Q: A tryptophan in a loop of the target marks this site. The target is a bromodomain-containing protein from leotiomyceta, possibly just one domain of it, and the binder is a nanobody.

Target: MRMASVDDLMRSNLEWKNGVKPIDALTVPAIRASGWSPAMDELARQPRHGPNYNQLLHLLNDMQNHASAWPFLIPVNKDDVADYYDVIKEPMDLSTMEVKLEADQYATPEDFTRDAKLVFDNCRKYNNETTPYAKSANKLEKFMWAQIKAIPEWSHLEP

Starting nanobody: QVQLVESGGGLVQAGGSLRLSCAASGFTVSDYINWWYRQAPGKEREWVAAIYGEKGRTWYADSVKGRFTISRDNAKNTVYLQMNSLKPEDTAVYYCNVSRDPYPDSKGAYWGQGTQVTVSA

Co-folded model of the target and the binder:
């Protein structure tokens, strides 16, 4: 019988919690003495953010910091702008996009740009083209696509 | 009763500085988007700066970026606008505004009375 480190035993014994036959009674006490538990192993396996997360976070932060971002920072308040949600059926804003990004809901950059288009298209649908709101949407949308085109992996994306 | 009271306006020479204050009562400034707007004679009201959220993220119009700083003191329930390197073009009545959404004319938006800033050559 070889003697194995606790780390070796933990790596080799995940099968016991999946219904595989136990290795033997000598390994269980060593695993418990190490302080390892199945819950700790599940926490260590907690998924990292998707492959686009860092680039999308930087893009979203740059958009949020843009001078034309002020109309899009938070959701329109239903109680304060009562008819907005009668006109706009798929509301979107930059704070909701940040929540979605942190929840890994943007599997592809196209998923992100789809929501960004909602932000801009909703604004132009609700507001006259001469308003500061619609003009801001045009400027921020132009900025977003300029930033996307500067990323080699995404330079093929189109509006 | 909800109130916003601006102060700190006045006459200053070009290149000078002023600090505007917007003292709020009847609500907590950190729960809202806090805005500064200005209106020069004969012109439409234009936004200048905004501050939002627990971390105090800030935004500035291009015309004031690098010269103006918006800040918030939650303990005093007050929003500030530090204006440096003032130019005659900055002459306007400055208004603070709070809202839960980006539309300043909404039911939930509140405006202060305004404070005059005049920048002489």
């Amino acid at each position: 019988m070889r003697m194995a480190s606790v780390d070796d035993l933990m790596r080799s014994n995940l099968e016991w919690k999946n219904g595989v036959k136990p290795i033997d009674a000598l390994t269980v006490p060593a695993i418990r003495a190490s302080g390892w538990s199945p819950a700790m192993d599940e926490l260590a396996r907690q998924p990292r953010h998707g492959p686009n997360y860092n680039q999308l976070l930087h893009l979203l932060n740059d958009m949020q910091n843009h001078a034309s971002a002020w109309p899009f920072l938070i959701p329109v308040n239903k109680d304060d702008v009562a008819d907005y949600y009668d006109v706009i059926k798929e509301p979107m804003d930059l704070s909701t996009m940040e929540v979605k990004l942190e929840a890994d809901q943007y599997a592809t950059p196209e998923d992100f740009t789809r929501d960004a288009k909602l932000v801009f298209d909703n604004c132009r649908k609700y507001n006259n083209e001469t308003t500061p709101y619609a003009k801001s949407a045009n400027k921020l949308e132009k900025f977003m696509w300029a930033q996307i085109k500067a990323i080699p992996e995404w330079s093929h994306l189109e509006p | 009763q909800v109130q916003l009271v601006e102060s700190g306006g006045g006459l200053v020479q070009a290149g000078g500085s002023l600090r505007l204050s917007c003292a709020a009562s009847g609500f907590t400034v950190s729960d809202y988007i806090n805005w500064w707007y200005r209106q020069a004679p004969g012109k439409e009201r234009e936004w200048v700066a905004a501050i939002y959220g627990e971390k105090g993220r800030t935004w500035y119009a291009d015309s004031v970026k690098g010269r103006f700083t918006i800040s918030r003191d939650n303990a005093k329930n007050t929003v500030y606008l530090q204006m440096n390197s003032l130019k005659p073009e900055d002459t306007a009545v400055y208004y603070c505004n709070v809202s839960r959404d980006p539309y300043p004319d909404s039911k939930g938006a509140y405006w202060g009375q305004g404070t005059q800033v005049t920048v002489s050559a």

How do they meet?

A: Target W70 lies against nanobody W35 and W47, while CDR3 reaches along the target from P71 to D80 and across to Y133. Numbering is sequential along each chain, with no antibody scheme. All structures and binding effects here are computed, not measured. Each replacement is in the nanobody, and each mutant is compared with its parent, the best design so far.

Q: What comes of T to D at position 58, in CDR2, with Y to N at position 103, in CDR3?

A: The mutant is predicted to bind worse, and has no reliable pose. T58 has no steady contact, but Y103 packs against target V76, Y126 and Y133 and hydrogen-bonds to N127. Asparagine can hydrogen-bond too, yet probably cannot fill the ring's space.

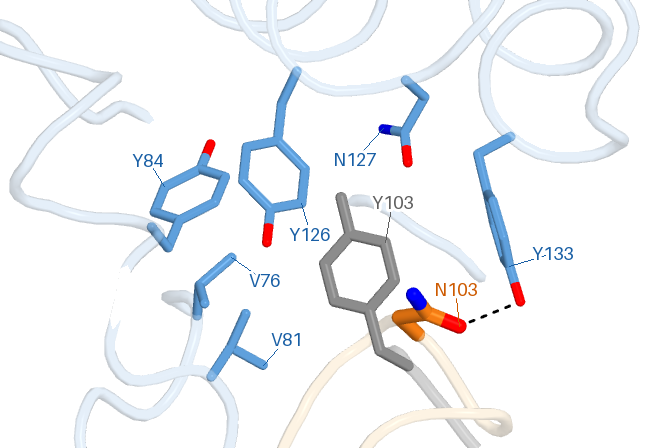
Y to N at position 103 near target V76, Y126, N127 and Y133, with the old side chain gray, the new one orange and target residues blue. Only one of the repeated predictions is pictured each time, with dashes for its possible hydrogen bonds; a bond that most other predictions lack is treated as absent in the text.

Q: And Y to L at position 103 with P to R at position 104?

A: The modelled interaction gets weaker, and the placement is uncertain. Leucine is hydrophobic but cannot hydrogen-bond to target N127. Arginine puts a flexible, charged chain where proline rests on target Y133. Either could be responsible.

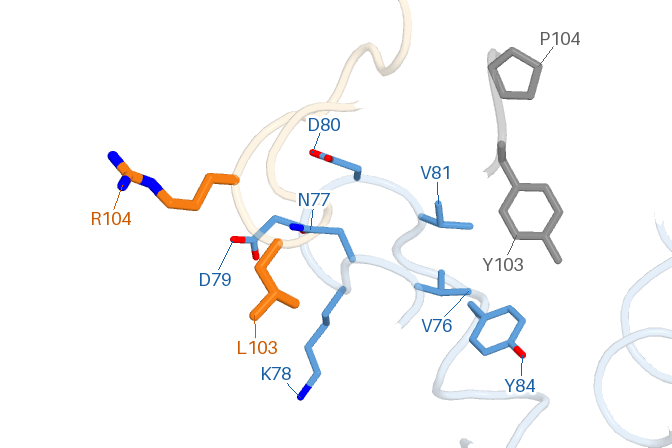
Y to L at position 103 and P to R at position 104, laid onto the parent's pose near target V76, D80 and V81.

Q: How about P to H at position 104 with G to R at position 108, both in CDR3?

A: The pair is predicted to be damaging, leaving no trustworthy pose. G108 only grazes target D80. Arginine might complement that acid, but losing both a proline and a glycine may reshape the loop.

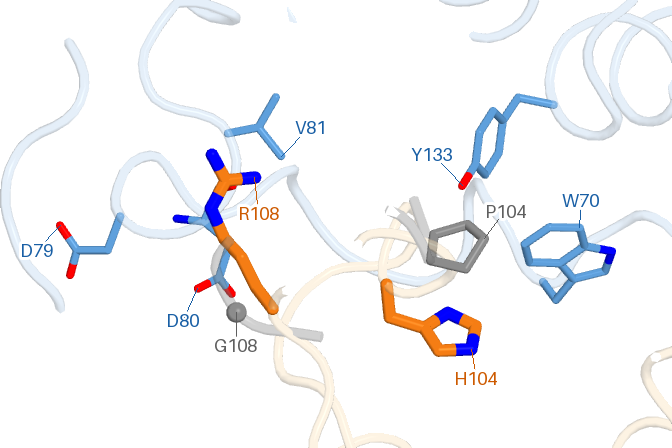
P to H at position 104 and G to R at position 108, with target W70, D80 and Y133.

Q: What about R to I at position 57, in CDR2, with P to R at position 102, in CDR3?

A: This is predicted to destabilize the complex, and no clear arrangement emerges. R57 lies against target Q64 and hydrogen-bonds to N65, a bond isoleucine's side chain cannot make. P102 sits on target P71 and V76, a nonpolar patch probably ill suited to arginine.

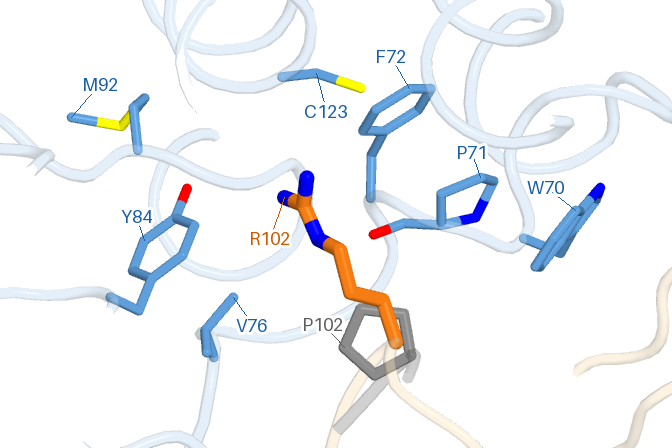
P to R at position 102, laid onto the parent's pose near target W70, P71 and V76.

Q: Suppose it is R to T at position 57 and P to T at position 102?

A: That mutant is also predicted to bind worse, with its position unresolved. Threonine has neither arginine's reach toward target N65 nor proline's rigid ring against P71, so small size alone seems insufficient.

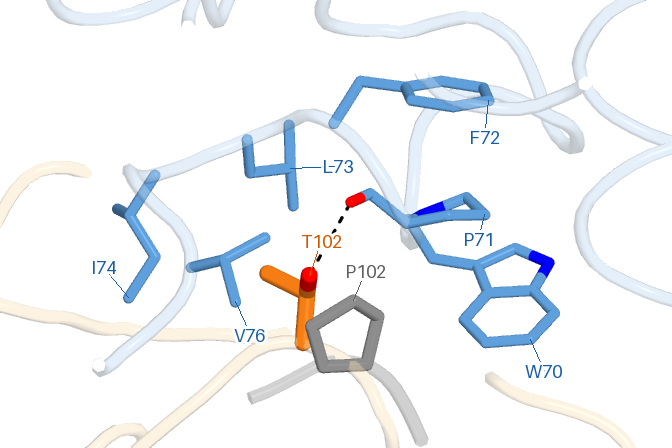
P to T at position 102, with target P71, I74 and V76.

Q: What happens with Y to E at position 103 and K to V at position 107, in CDR3?

A: They are predicted to be tolerated, with binding about unchanged, and the parent stays. The pose is different, however. E103 lies against target K139, away from the tyrosine's partners. V107 has no steady contact, whereas K107 packs on target D80 and shares a backbone hydrogen bond with it. This does not show that glutamate suits the tyrosine's site.

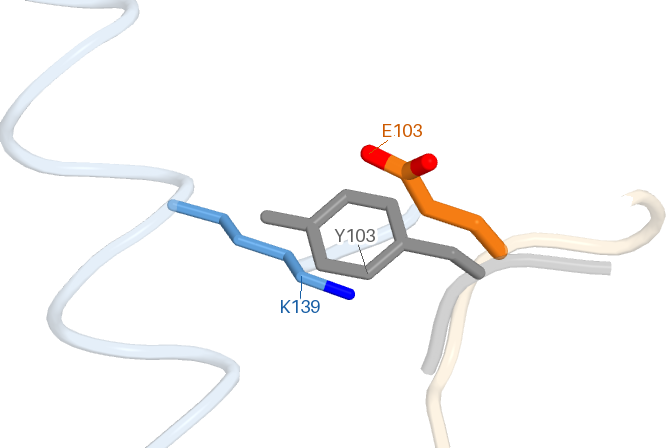
Y to E at position 103 beside target K139, with the parent laid onto the mutant's pose.

Q: And W to T at position 59, in CDR2, with Y to I at position 103?

A: The modelled interaction weakens, and the docking is unreliable. W59 covers target Q64, N65 and L73 and hydrogen-bonds to the Q64 backbone. Both replacements trade a broad ring for a small branched side chain, probably giving up packing.

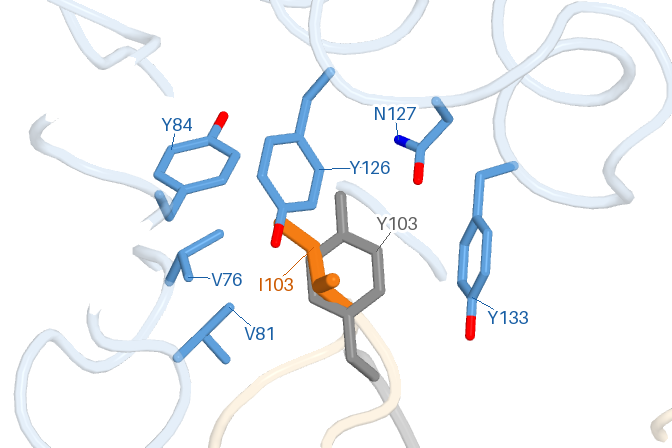
Y to I at position 103, laid onto the parent's pose near target V76, Y126, N127 and Y133.

Q: What of D to L at position 101, in CDR3, with P to V at position 104?

A: The mutant is predicted to bind worse and finds no convincing pose. D101 packs on target V76 and N77, close to the like charge of D80. Leucine removes that charge, but may fit the partly polar spot poorly, or losing P104 may outweigh any benefit.

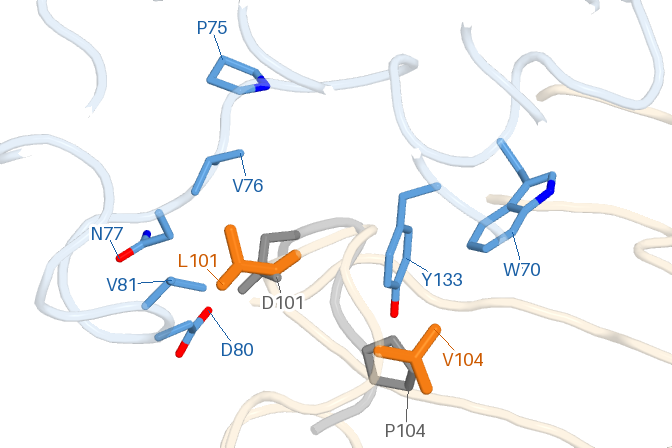
D to L at position 101 and P to V at position 104, with target V76, N77, D80 and Y133.

Q: How does Y to I at position 52, in CDR2, fare with G to N at position 108?

A: The combination is predicted to be damaging, with no dependable placement. Y52 rests on target I74, and isoleucine offers a smaller surface. Asparagine may also restrict a backbone that glycine leaves flexible.

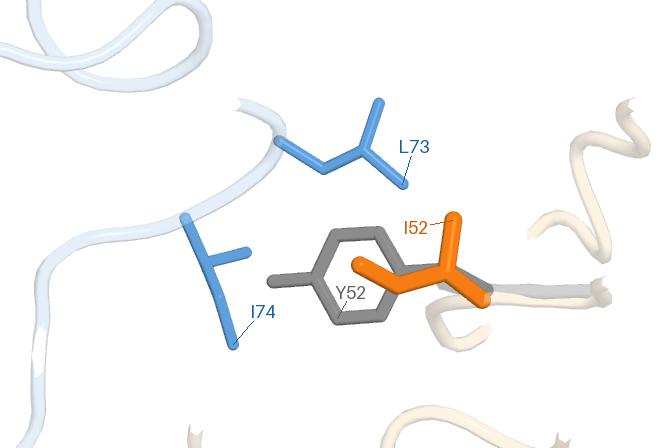
Y to I at position 52, laid onto the parent's pose near target L73 and I74.

Q: And Y to S at position 103 with P to L at position 104?

A: These are predicted to destabilize the complex, whose geometry becomes uncertain. Serine keeps a hydroxyl, but is probably too short to reach target N127 as tyrosine does. Leucine gives up proline's backbone restraint beside target Y133.

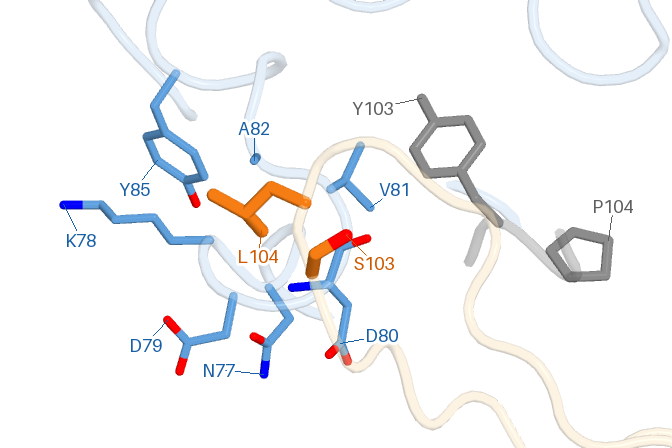
Y to S at position 103 and P to L at position 104, laid onto the parent's pose near target N77, D80 and V81.

Q: What about D to N at position 101 with S to G at position 106, also in CDR3?

A: The mutant is predicted to bind far better and becomes the parent. The pose shifts: N101 packs on target V81, and G106 lacks serine's contact with target D80. Nanobody W35 and W47 gain packing on target L73, and W47 hydrogen-bonds to the A67 backbone. R57 loses its contacts with target Q64 and N65, and W59 its hydrogen bond to Q64. Asparagine plausibly relieves repulsion from D80 while keeping aspartate's size and polarity, though the replacements are not separated.

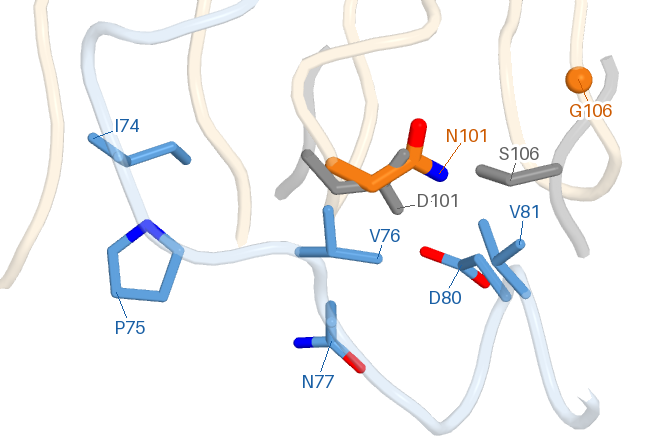
D to N at position 101 and S to G at position 106, with target V76, N77, D80 and V81.

Q: From that parent, what does E to D at position 54, in CDR2, do with G to N at position 108?

A: The modelled interaction gets much weaker, with no settled pose. E54 has no steady contact and G108 merely brushes target D80, so contacts do not explain this. An effect on loop shape is possible.

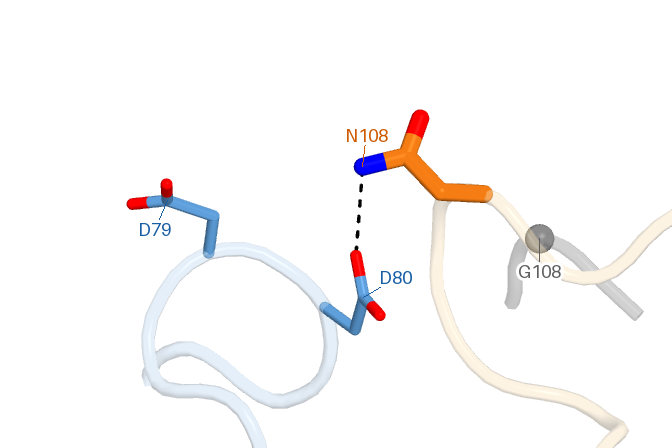
G to N at position 108, with target D79 and D80.

Q: And R to P at position 100, in CDR3, with N to L at position 101?

A: Together they are predicted to be highly damaging, and the pose is in doubt. R100 lies against target N77 and D80, so proline removes a positive charge beside an acid and constrains the backbone. Leucine might seem suited to target V81, but lacks asparagine's polarity.

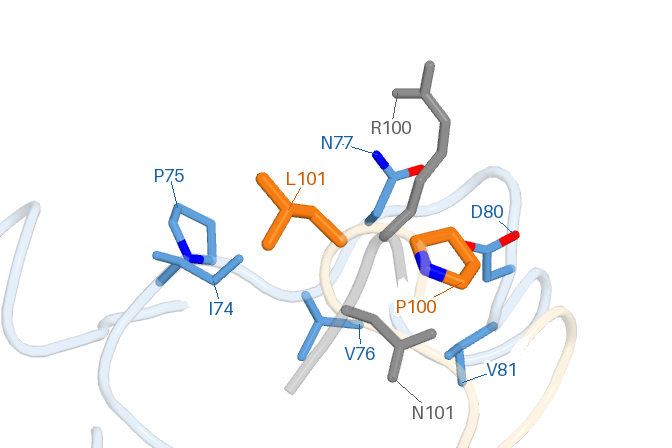
R to P at position 100 and N to L at position 101, laid onto the parent's pose near target N77, D80 and V81.

Q: How about I to V at position 33, in CDR1, with N to T at position 101?

A: This mutant is predicted to bind far worse. V33 still packs on target I74, and T101 on V81. Elsewhere, nanobody W47 loses its hydrogen bond to target A67, and nanobody D62 its packing on N65. The local contacts do not explain so large a drop.

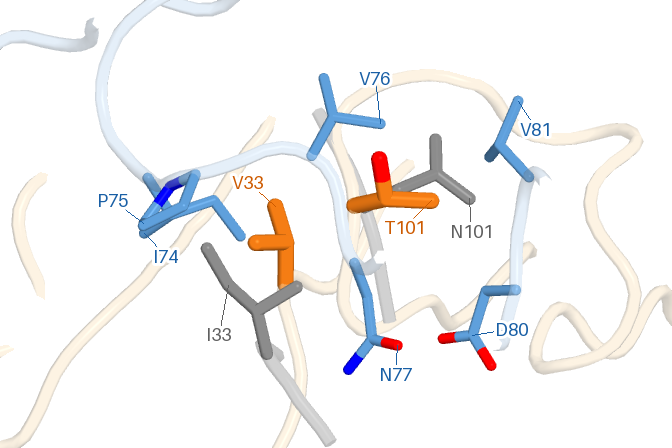
N to T at position 101 and I to V at position 33, with target I74, N77 and V81.

Q: What comes of Y to M at position 103 with G to D at position 108?

A: They are predicted to destabilize the complex greatly, leaving no credible pose. In this parent, Y103 packs on target V76 and Y133 and hydrogen-bonds to N127. Methionine lacks both ring and hydroxyl, and aspartate may be repelled by target D80.

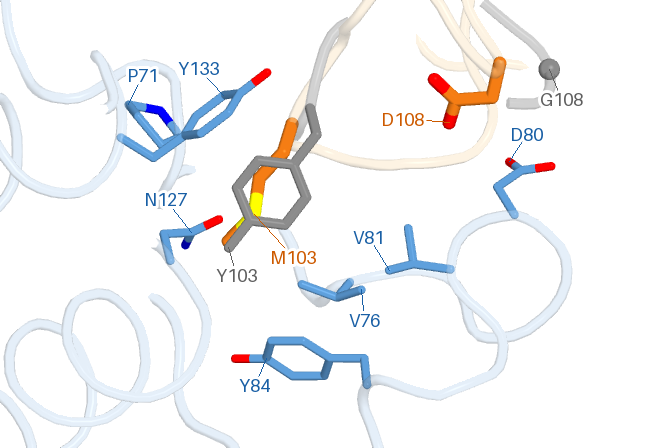
Y to M at position 103 and G to D at position 108, laid onto the parent's pose near target D80, N127 and Y133.

Q: And N to T at position 101 with P to K at position 104?

A: The modelled interaction is far weaker, and the nanobody cannot be placed reliably. P104 now rests on target W70, where lysine may stack less neatly than proline. Threonine also alters the shape facing target V81.

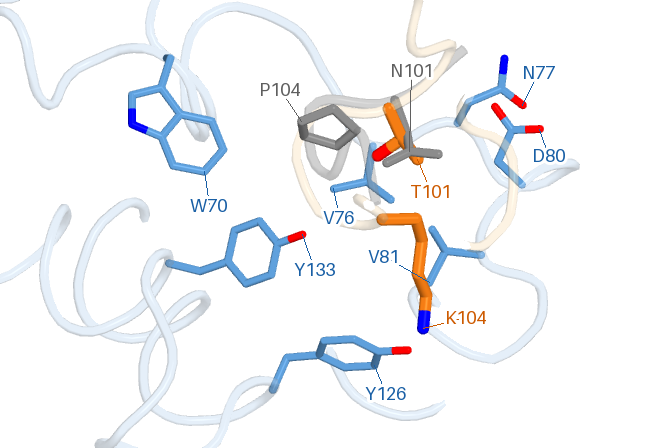
N to T at position 101 and P to K at position 104, with target W70, V81 and Y133.

Q: What about I to T at position 33 with G to S at position 106?

A: The pair is predicted to be highly advantageous and is carried forward. T33 keeps the packing on target I74, and the restored S106 has no steady contact. Nanobody W35 gains packing on target I74, Y37 on W70, and W59 on S95. The W47 hydrogen bond to target A67 goes, as does the packing of D62 on target N65 and of R100 on D80. Threonine may let the neighboring rings settle, or serine may steady CDR3. Size alone is an unlikely explanation, since the mutant with similarly small V33 fares poorly.

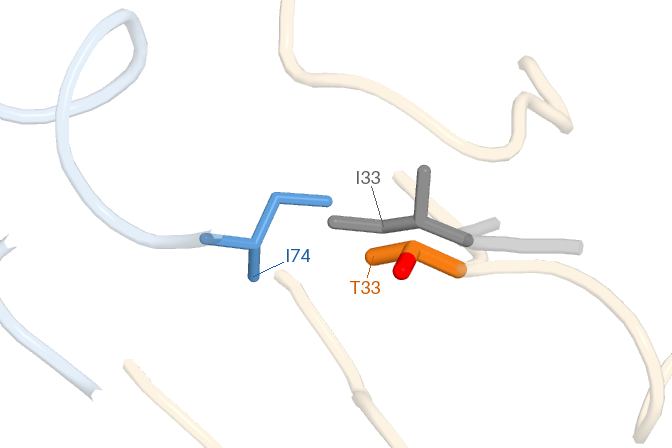
I to T at position 33, beside target I74.

Q: Which design is best overall?

A: This last mutant, which is predicted to bind far better than the start. It differs only by I to T at position 33 and D to N at position 101.

Final nanobody: QVQLVESGGGLVQAGGSLRLSCAASGFTVSDYTNWWYRQAPGKEREWVAAIYGEKGRTWYADSVKGRFTISRDNAKNTVYLQMNSLKPEDTAVYYCNVSRNPYPDSKGAYWGQGTQVTVSA

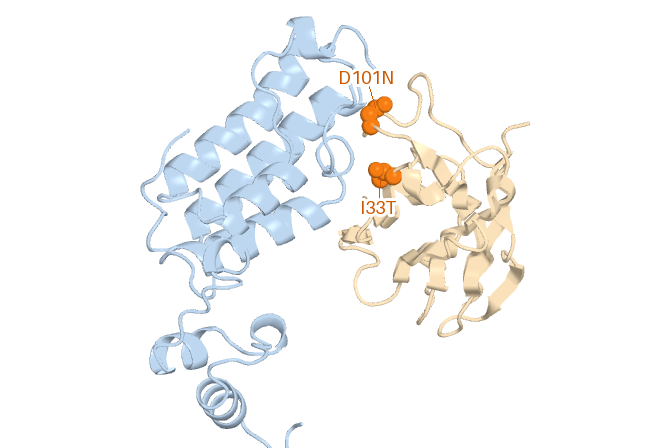
The whole final complex, with the target pale blue, the nanobody pale orange and the side chains that differ from the start as orange spheres.

Q: What does this target want from a binder?

A: In the confidently modelled final interface, aromatic side chains at nanobody positions 35, 37, 47, 52 and 59 cover target W70, L73 and I74, with T33 also against I74. R57 hydrogen-bonds to target Q64 and forms a salt bridge with E98, while nanobody D62 and target N65 share a backbone hydrogen bond.

In CDR3, the predictions favor arginine at 100, salt-bridged to target D80, and a neutral amide at 101 against target V76, N77 and V81. They favor prolines at 102 and 104, against target P71 and W70 respectively, and tyrosine at 103, which packs on target V81, Y126 and Y133 and hydrogen-bonds to N127.

They disfavor negative charge near target D80, leucine or threonine at 101, replacing G108, and removing the prolines or aromatic rings. Because the replacements come in pairs, each single-position preference remains an inference.